The target is a GNAT superfamily N-acetyltransferase from Nocardioides daedukensis.

Target sequence: MTVGTAGNPAGIPGFPDAVASLAGAGDMEEFARLQWRAFEPALHEPLEVLTQDVLGATTWLVRDSGRLVGSVRCEVHGEFAHLSLVMVEPDLQGRGVGRWLVGHAEEMAPPQVTAYQLFTAAGNVAFYAGLGYVAEGERETLSSVVRMGKDR

Starting nanobody, numbered sequentially along the chain: QVQLQESGGGLVQAGGSLRLSCAASRSDFKIIAMNWYRQPPGMQRELVATIVFYEGLAYADSVKGRFTISRDRARNTVYLQMNSLKPEDTGVYYCNAEVTEKETFEFDDYWGQGTQVTVSS

Predicted structure:
């Protein structure tokens, strides 16, 4: 099965105009603005830093009617993949874009990958648990960030 | 290897402020999270604050609203601003970095040596 990245429909219910693609250099200014909207100021990254990290990994984007509304960054470490920059436009959260992005990154990961890891906010633990992720490490985590893992 | 150097600890009266710093050496490792732990006298080490790059910030309930984690990415340094200090904040504060090796992609973590914070009543 070939997943089309340039101009192909994402197939997200409720988003008939959504298309998925791999991040390229031309996306980075819009990506940075999404990062700045999605995260607290202390976590904001300069465009140059985001460009290096995003383009140095496999990063999937979703656009809805031309607007960048979501991302997932997949960083392969031998036999496991670390997911990060799982972002959805704040006013579109909870509508399936994030679920699609995570599943897509998992499916597209190279064949040697056998497990995934990510960090998430405590309020999103149930979301990732529904995708098969299990909280790892100390059960008494800080209020907003949890480390989670999943076997492929 | 990542080397971590904490600084900024000291003696302060209750209600005062301190700013801790943790400078990380540059290396082939990619740092994915920086954590502050503390070990109060006679107690177990506990997580105080974390910054997870590209994901979020978090604080222990006991310090929320009083402590702020921040960073200077250019200097590879994180800070812990500690305001409205209480005697129960006394302890050794440790910086911890969670990393991946750039070439091998193995996960590891590294600890600083710790810095003493003493809050007198």
């Amino acid at each position: 099965m070939t997943v089309g990245t340039a101009g192909n429909p994402a197939g997200i219910p409720g988003f008939p105009d959504a298309v998925a693609s791999l991040a390229g250099a031309g996306d980075m200014e819009e990506f940075a603005r999404l990062q700045w909207r999605a995260f607290e100021p202390a976590l904001h990254e300069p465009l140059e830093v985001l460009t290096q990290d995003v383009l140095g990994a496999t990063t999937w984007l979703v656009r809805d009617s031309g607007r960048l509304v979501g991302s997932v960054r997949c960083e392969v470490h031998g036999e496991f993949a670390h997911l990060s920059l799982v972002m959805v436009e704040p006013d579109l959260q909870g509508r399936g874009v994030g679920r699609w992005l995570v599943g897509h990154a998992e499916e597209m990961a190279p064949p040697q990958v056998t497990a995934y890891q990510l960090f998430t906010a405590a309020g999103n633990v149930a979301f990732y648990a529904g995708l098969g992720y299990v909280a790892e490490g100390e059960r008494e985590t800080l209020s907003s960030v949890v480390r989670m893992g999943k076997d492929r | 290897q990542v080397q971590l150097q904490e600084s900024g600890g000291g003696l302060v009266q209750a209600g005062g402020s301190l700013r801790l710093s943790c400078a990380a050496s540059r290396s082939d490792f990619k740092i994915i999270a920086m954590n502050w732990y503390r070990q109060p006298p006679g107690m177990q080490r506990e997580l105080v604050a974390t910054i997870v790059f590209y994901e979020g910030l978090a604080y222990a309930d006991s310090v929320k609203g009083r402590f702020t984690i921040s960073r200077d990415r250019a200097r590879n340094t994180v800070y812990l601003q500690m305001n409205s200090l209480k005697p129960e904040d006394t302890g050794v504060y440790y910086c911890n970095a969670e990393v991946t090796e750039k070439e091998t992609f193995e996960f590891d973590d590294y600890w600083g040596q710790g810095t003493q914070v003493t809050v007198s009543s």

The structures here are computed, so every effect on binding is a prediction, not a measurement.

We begin with E55D in the binder's CDR2, where Glu55 rests against the target's Ser84 and Phe119 and hydrogen-bonds to the backbone of Leu85. Predicted affinity rises, and this mutant becomes the parent sequence. The pose shifts, with Asp55 hydrogen-bonding to the target's Thr120, Asn124 and the backbone of Ala121. The acid seems well suited to this cluster of hydrogen-bond donors, though new framework contacts may also help.

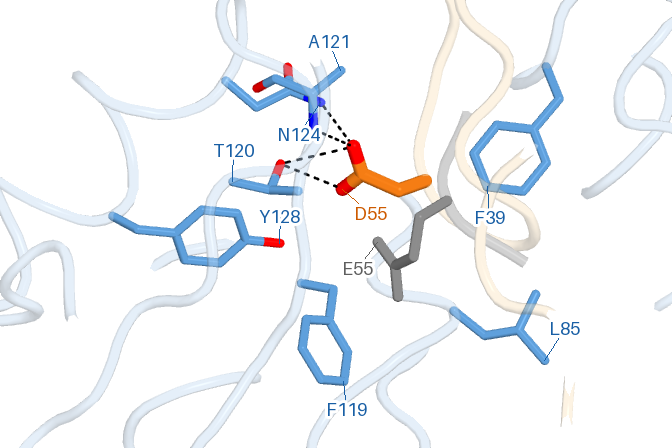
E55D near the target's Thr120, Ala121 and Asn124, with the old side chain gray, the new one orange and target residues blue. In every panel, a dashed line is a polar contact in that particular model; only those that persist from model to model count as bonds in the text.

Next come I51S and Y54N in CDR2, with F107L in CDR3. Ile51 touches the target's Ala42 and Leu43, and Phe107 its Phe119. Tyr54 lies against the target's Glu45, Leu50, Asp53 and Leu85, hydrogen-bonding to Asp53 and, backbone to backbone, to Leu85. The score is essentially level, so the parent sequence stays. Ser51 only grazes Leu43, but Asn54 hydrogen-bonds to the target's Gln35, and Leu107 adds its Arg139 and Val145. Gains may be offsetting losses.

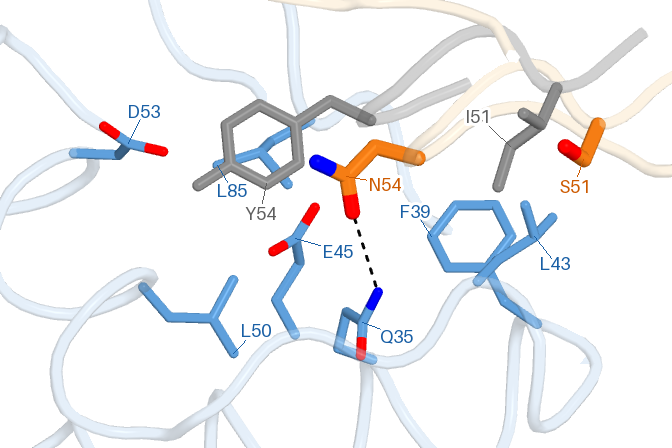
Y54N and I51S, with the target's Gln35, Leu43, Asp53 and Leu85.

T100S removes a methyl group from a CDR3 residue that leans on the target's Phe119. This mutant is inferior by the score. Ser100 finds no lasting contact, which suggests that the position needs some nonpolar bulk to reach the target.

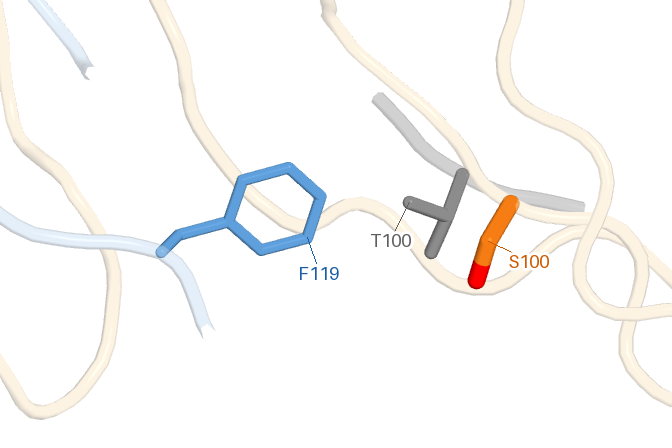
T100S beside the target's Phe119.

Y54F takes away the hydroxyl of the tyrosine that hydrogen-bonds to the target's Asp53. Predicted affinity falls sharply. Phe54 still touches Asp53 and Leu85, but loses both hydrogen bonds and the contacts with Glu45 and Leu50. The hydroxyl probably anchors the ring, since a carboxylate neighbor is better served by a donor than by bare hydrocarbon.

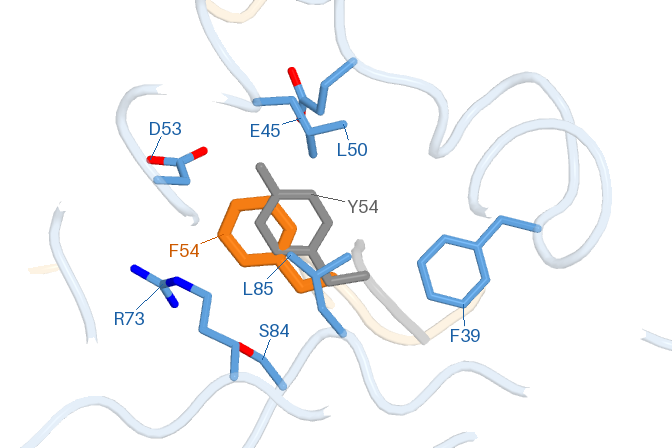
Y54F among the target's Glu45, Leu50, Asp53 and Leu85.

Now take I32V in CDR1, G56S in CDR2 and D108E in CDR3. Ile32 sits on the target's Phe119, Gly56 brushes its Leu43 and Ala121, and Asp108 just reaches its Arg139. The mutant is superior by the score, and all three mutations enter the parent sequence. Val32 keeps Phe119, Glu108 has no stable partner, and Ser56 hydrogen-bonds to the target's Asn124. That bond is a plausible source of the gain, but it is not tested alone.

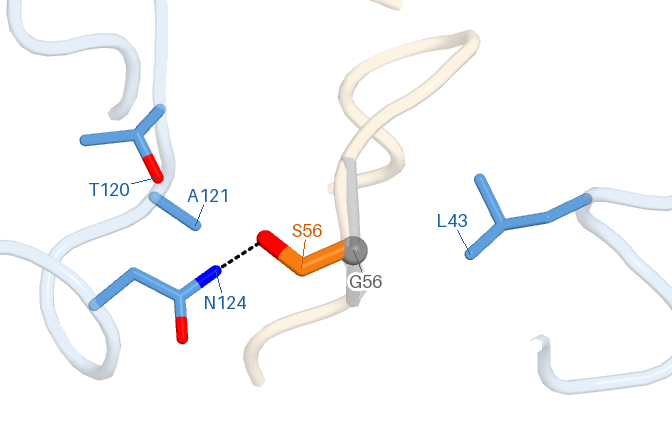
G56S near the target's Leu43, Ala121 and Asn124.

Y54L, S56T and L57E all alter CDR2. Tyr54 holds the target's Asp53, Ser56 bonds to its Asn124, and Leu57 covers its Glu40, Ala42 and Leu43. The result is a steep fall in predicted affinity. Leu54 cannot hydrogen-bond to Asp53, Thr56 trades its bond for contact with Ala121, and Glu57 brings a negative charge close to Glu40. Any of these could be costly.

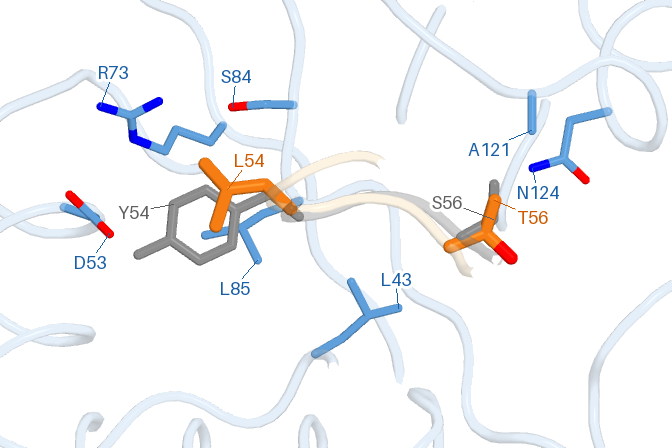
Y54L and S56T, with the target's Asp53, Leu85, Ala121 and Asn124.

The next mutant combines I51F, D55I and E106M. Ile51 contacts the target's Ala42 and Leu43, Asp55 bonds to its Thr120 and Ala121, and Glu106 in CDR3 has no regular partner. By the score, the combination is inferior. In a shifted pose, Phe51 merely skims the target's Glu45, Ile55 lies against its Phe119, Thr120 and Val145, and the backbone of Met106 bonds to its Arg147. The new contacts apparently do not repay the lost hydrogen bonds and packing in CDR2.

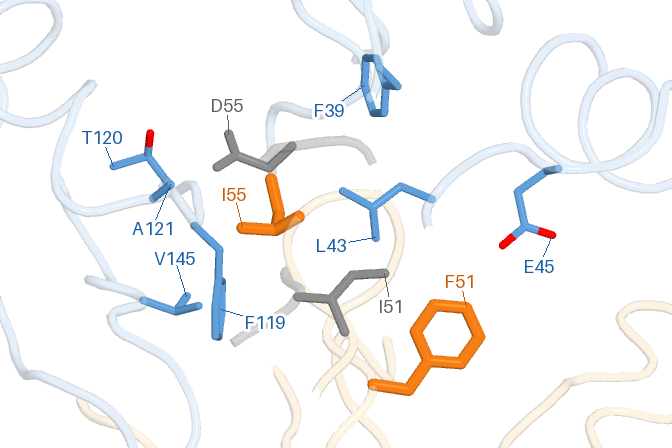
D55I and I51F, with the target's Leu43, Glu45, Phe119 and Thr120.

With Y54I, L57I and D109P, we change the tyrosine bonded to the target's Asp53, the leucine over its Glu40, Ala42 and Leu43, and a CDR3 aspartate at the edge of its Arg139. Predicted affinity falls. Ile54 touches the target's Asp53, Arg73 and Leu85 without hydrogen bonds, Ile57 loses Glu40, and Pro109 has no steady contact. Asp55 also lets go of the target's Thr120, so weakened polar anchoring is a likely cause.

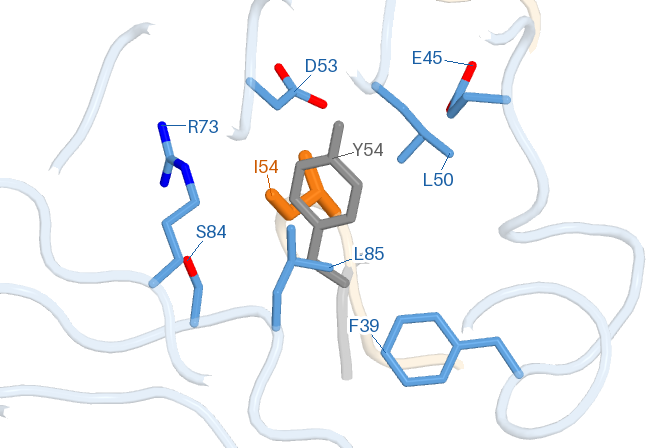
Y54I among the target's Asp53, Arg73 and Leu85.

D55I on its own replaces the aspartate bonded to the target's Thr120 and Ala121. This mutant is far inferior by the score. Ile55 touches both residues and Phe119, but its side chain cannot accept a hydrogen bond, and the binder's Val52 loses Phe119 and Thr120. Nonpolar contact seems a poor substitute for polar pairing here.

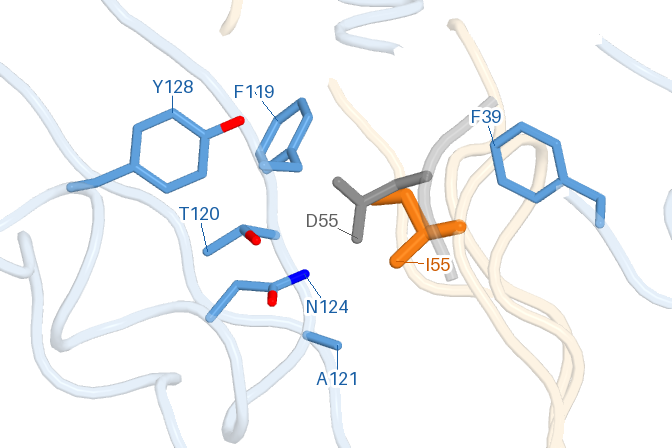
D55I beside the target's Phe119, Thr120 and Ala121.

Consider S56H together with E103M and F105D in CDR3. Ser56 bonds to the target's Asn124, Glu103 grazes its His77, and Phe105 nestles against its His77, Phe80 and His82. Predicted affinity drops a long way. The pose moves, His56 bonds to the backbone of the target's Phe119, Met103 has no firm contact, and Asp105 lands near the target's Glu79. Charge repulsion and the extra bulk at position 56 may both contribute.

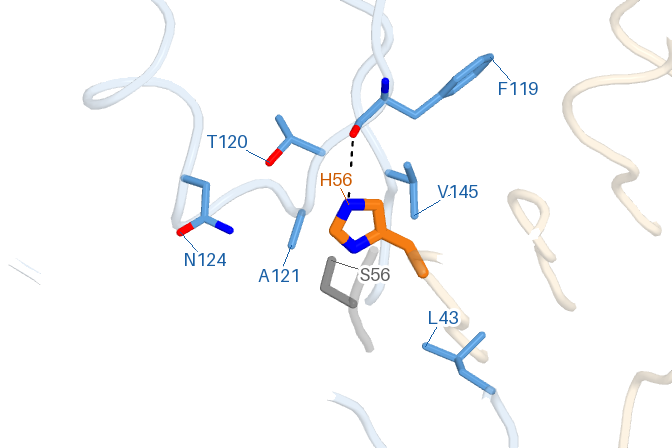
S56H with the target's Phe119, Thr120, Asn124 and Val145.

V52L enlarges a CDR2 residue seated against the target's Phe119, Thr120, Ala121 and Val145. The score puts this mutant below the parent sequence. Leu52 loses Phe119, and the hydrogen bonds from the binder's Tyr54 to Leu85 and Ser56 to Asn124 disappear. Leucine's shape probably nudges the loop out of place.

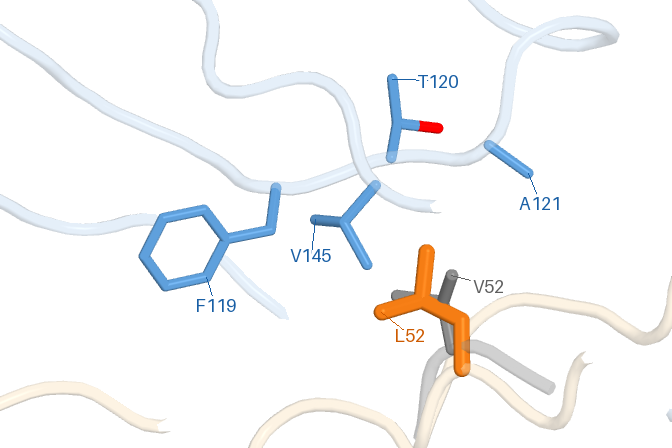
V52L against the target's Phe119, Thr120, Ala121 and Val145.

D55G removes the side chain that bonds to the target's Thr120 and Ala121. Predicted affinity falls steeply. Gly55 makes only glancing contact with the target's Phe39 and Leu43. Since isoleucine and glycine both lose ground, the missing acid is a likelier explanation than size.

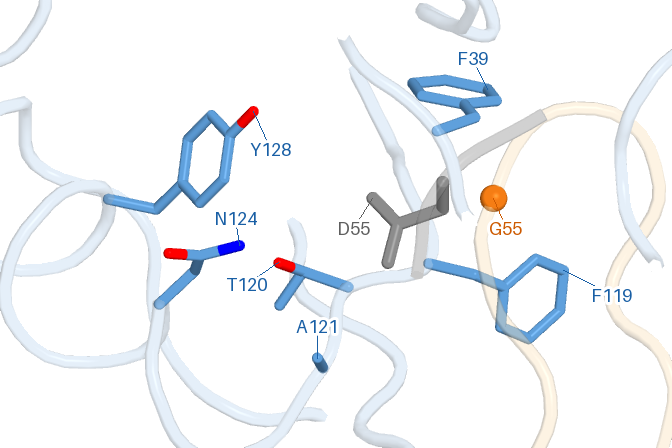
D55G near the target's Phe39, Thr120 and Ala121.

V52N, S56I, A58F and F105M arrive together. Val52 sits in the target's patch around Phe119, Ser56 bonds to its Asn124, Ala58 brushes its Ala121, and Phe105 meets its His77, Phe80 and His82. The mutant is greatly inferior by the score. Its position on the target cannot be modeled reliably, so there are no contacts to explain the loss.

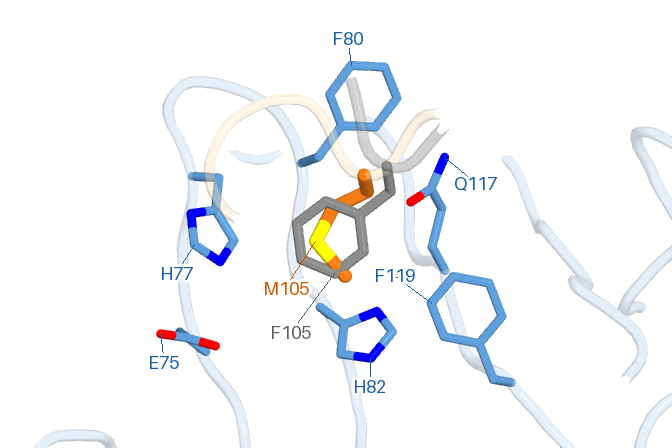
F105M with the target's His77, Phe80 and His82.

E98N, T100I, F105G and F107Y rework CDR3. Glu98 forms a salt bridge with the target's Arg139 and touches its Val145, Thr100 and Phe107 lean on its Phe119, and Phe105 lies against its His77, Phe80 and His82. Predicted affinity rises, and all four mutations join the parent sequence. Asn98 now meets Phe119, Ile100 covers His77 and His82, the Gly105 backbone bonds to the target's Gln117, and Tyr107 adds its Arg147. Glycine may let the loop resettle while isoleucine takes over the histidines, but no single mutation can be credited.

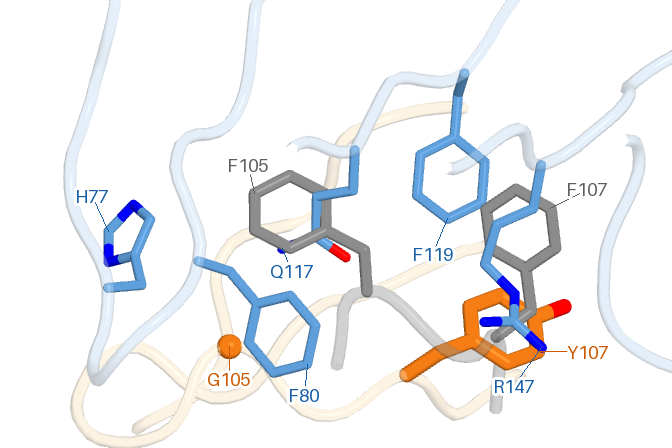
F107Y and F105G near the target's Gln117, Phe119 and Arg147, with the old binder laid onto the new pose.

Then we have V52I, D55E and D109E. Val52 touches the target's Phe119, Thr120 and Val145, Asp55 bonds to its Thr120, and Asp109 has no consistent partner. Predicted affinity hardly moves, and the parent sequence is kept. Ile52 retains valine's contacts and adds Ala121, Glu55 bonds to Thr120 and Asn124, and Glu109 stays unengaged. Conserving the branched shape and the acid seems sufficient in this setting.

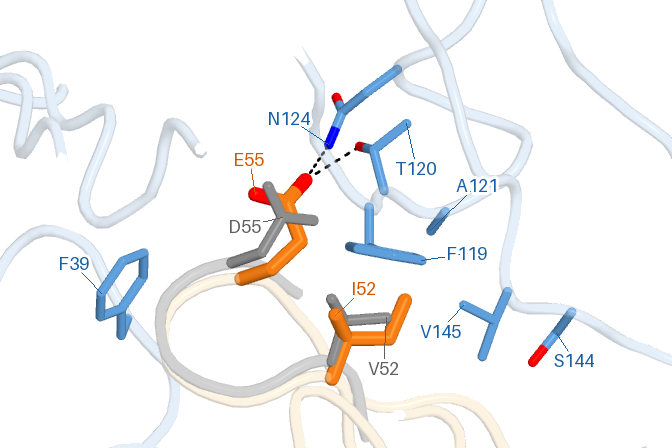
D55E and V52I, with the target's Phe119, Thr120, Asn124 and Val145.

Y54W comes with E101R, T104L and G105N in CDR3. Tyr54 holds the target's Asp53 and Leu85, Glu101 and Thr104 lightly touch the region around its His77, and Gly105 bonds to its Gln117. By the score, this mutant is far inferior. Trp54 keeps both hydrogen bonds but loses the target's Glu45 and Leu50. Arg101 and Leu104 find no stable partners, and Asn105 exchanges Gln117 for the target's Phe80. Either loop could be responsible.

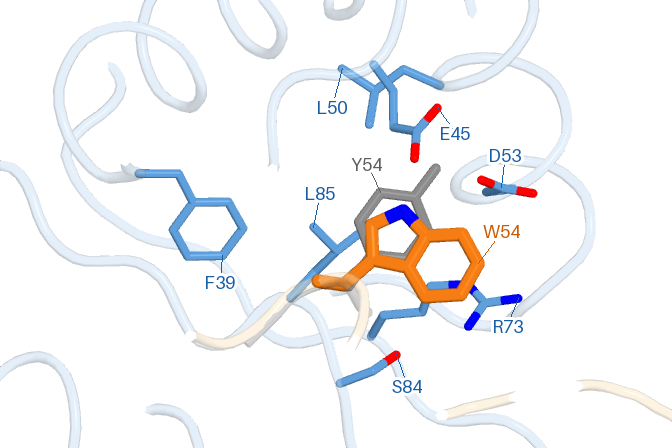
Y54W among the target's Glu45, Leu50, Asp53 and Leu85.

The best design carries I32V, E55D, G56S, E98N, T100I, F105G, F107Y and D108E. It is far superior to the start by the score, and its interface is modeled with confidence.

Final sequence: QVQLQESGGGLVQAGGSLRLSCAASRSDFKIVAMNWYRQPPGMQRELVATIVFYDSLAYADSVKGRFTISRDRARNTVYLQMNSLKPEDTGVYYCNANVIEKETGEYEDYWGQGTQVTVSS

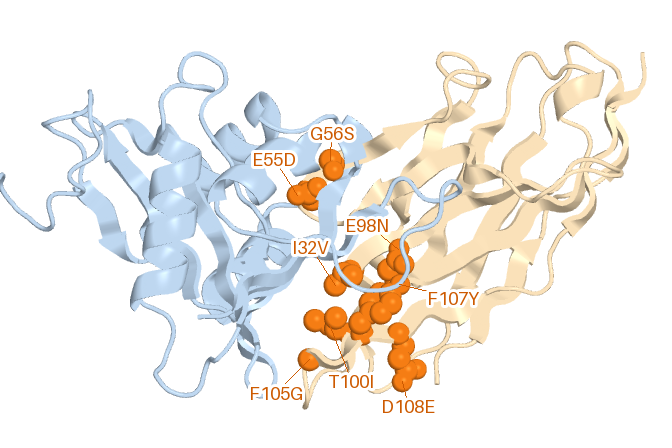
The final complex, with the target pale blue, the binder pale orange and side chains that differ from the start as orange spheres.

So what does this target want? The predictions favor a CDR2 with Tyr54 hydrogen-bonded to the target's Asp53, an acid at position 55 paired with its Thr120, and valine or perhaps isoleucine at 52 against its Phe119 and Val145. With less direct evidence, they favor a small polar residue at 56, and nonpolar residues at 51 and 57 over the target's Leu43.

In CDR3, the favored set places Ile100 on the target's His77 and His82, Gly105 by its Gln117, and Asn98 and Tyr107 on its Phe119. The binder's Lys30, Arg71 and Arg73 add salt bridges to the target's Glu75, Glu45 and Asp53, respectively, though these positions are never varied.

The clearest things to avoid are phenylalanine at 54, isoleucine or glycine at 55, leucine at 52 and serine at 100. Larger residues at 56 and acids facing the target's Glu40 or Glu79 also look unfavorable, although they appear only alongside other mutations.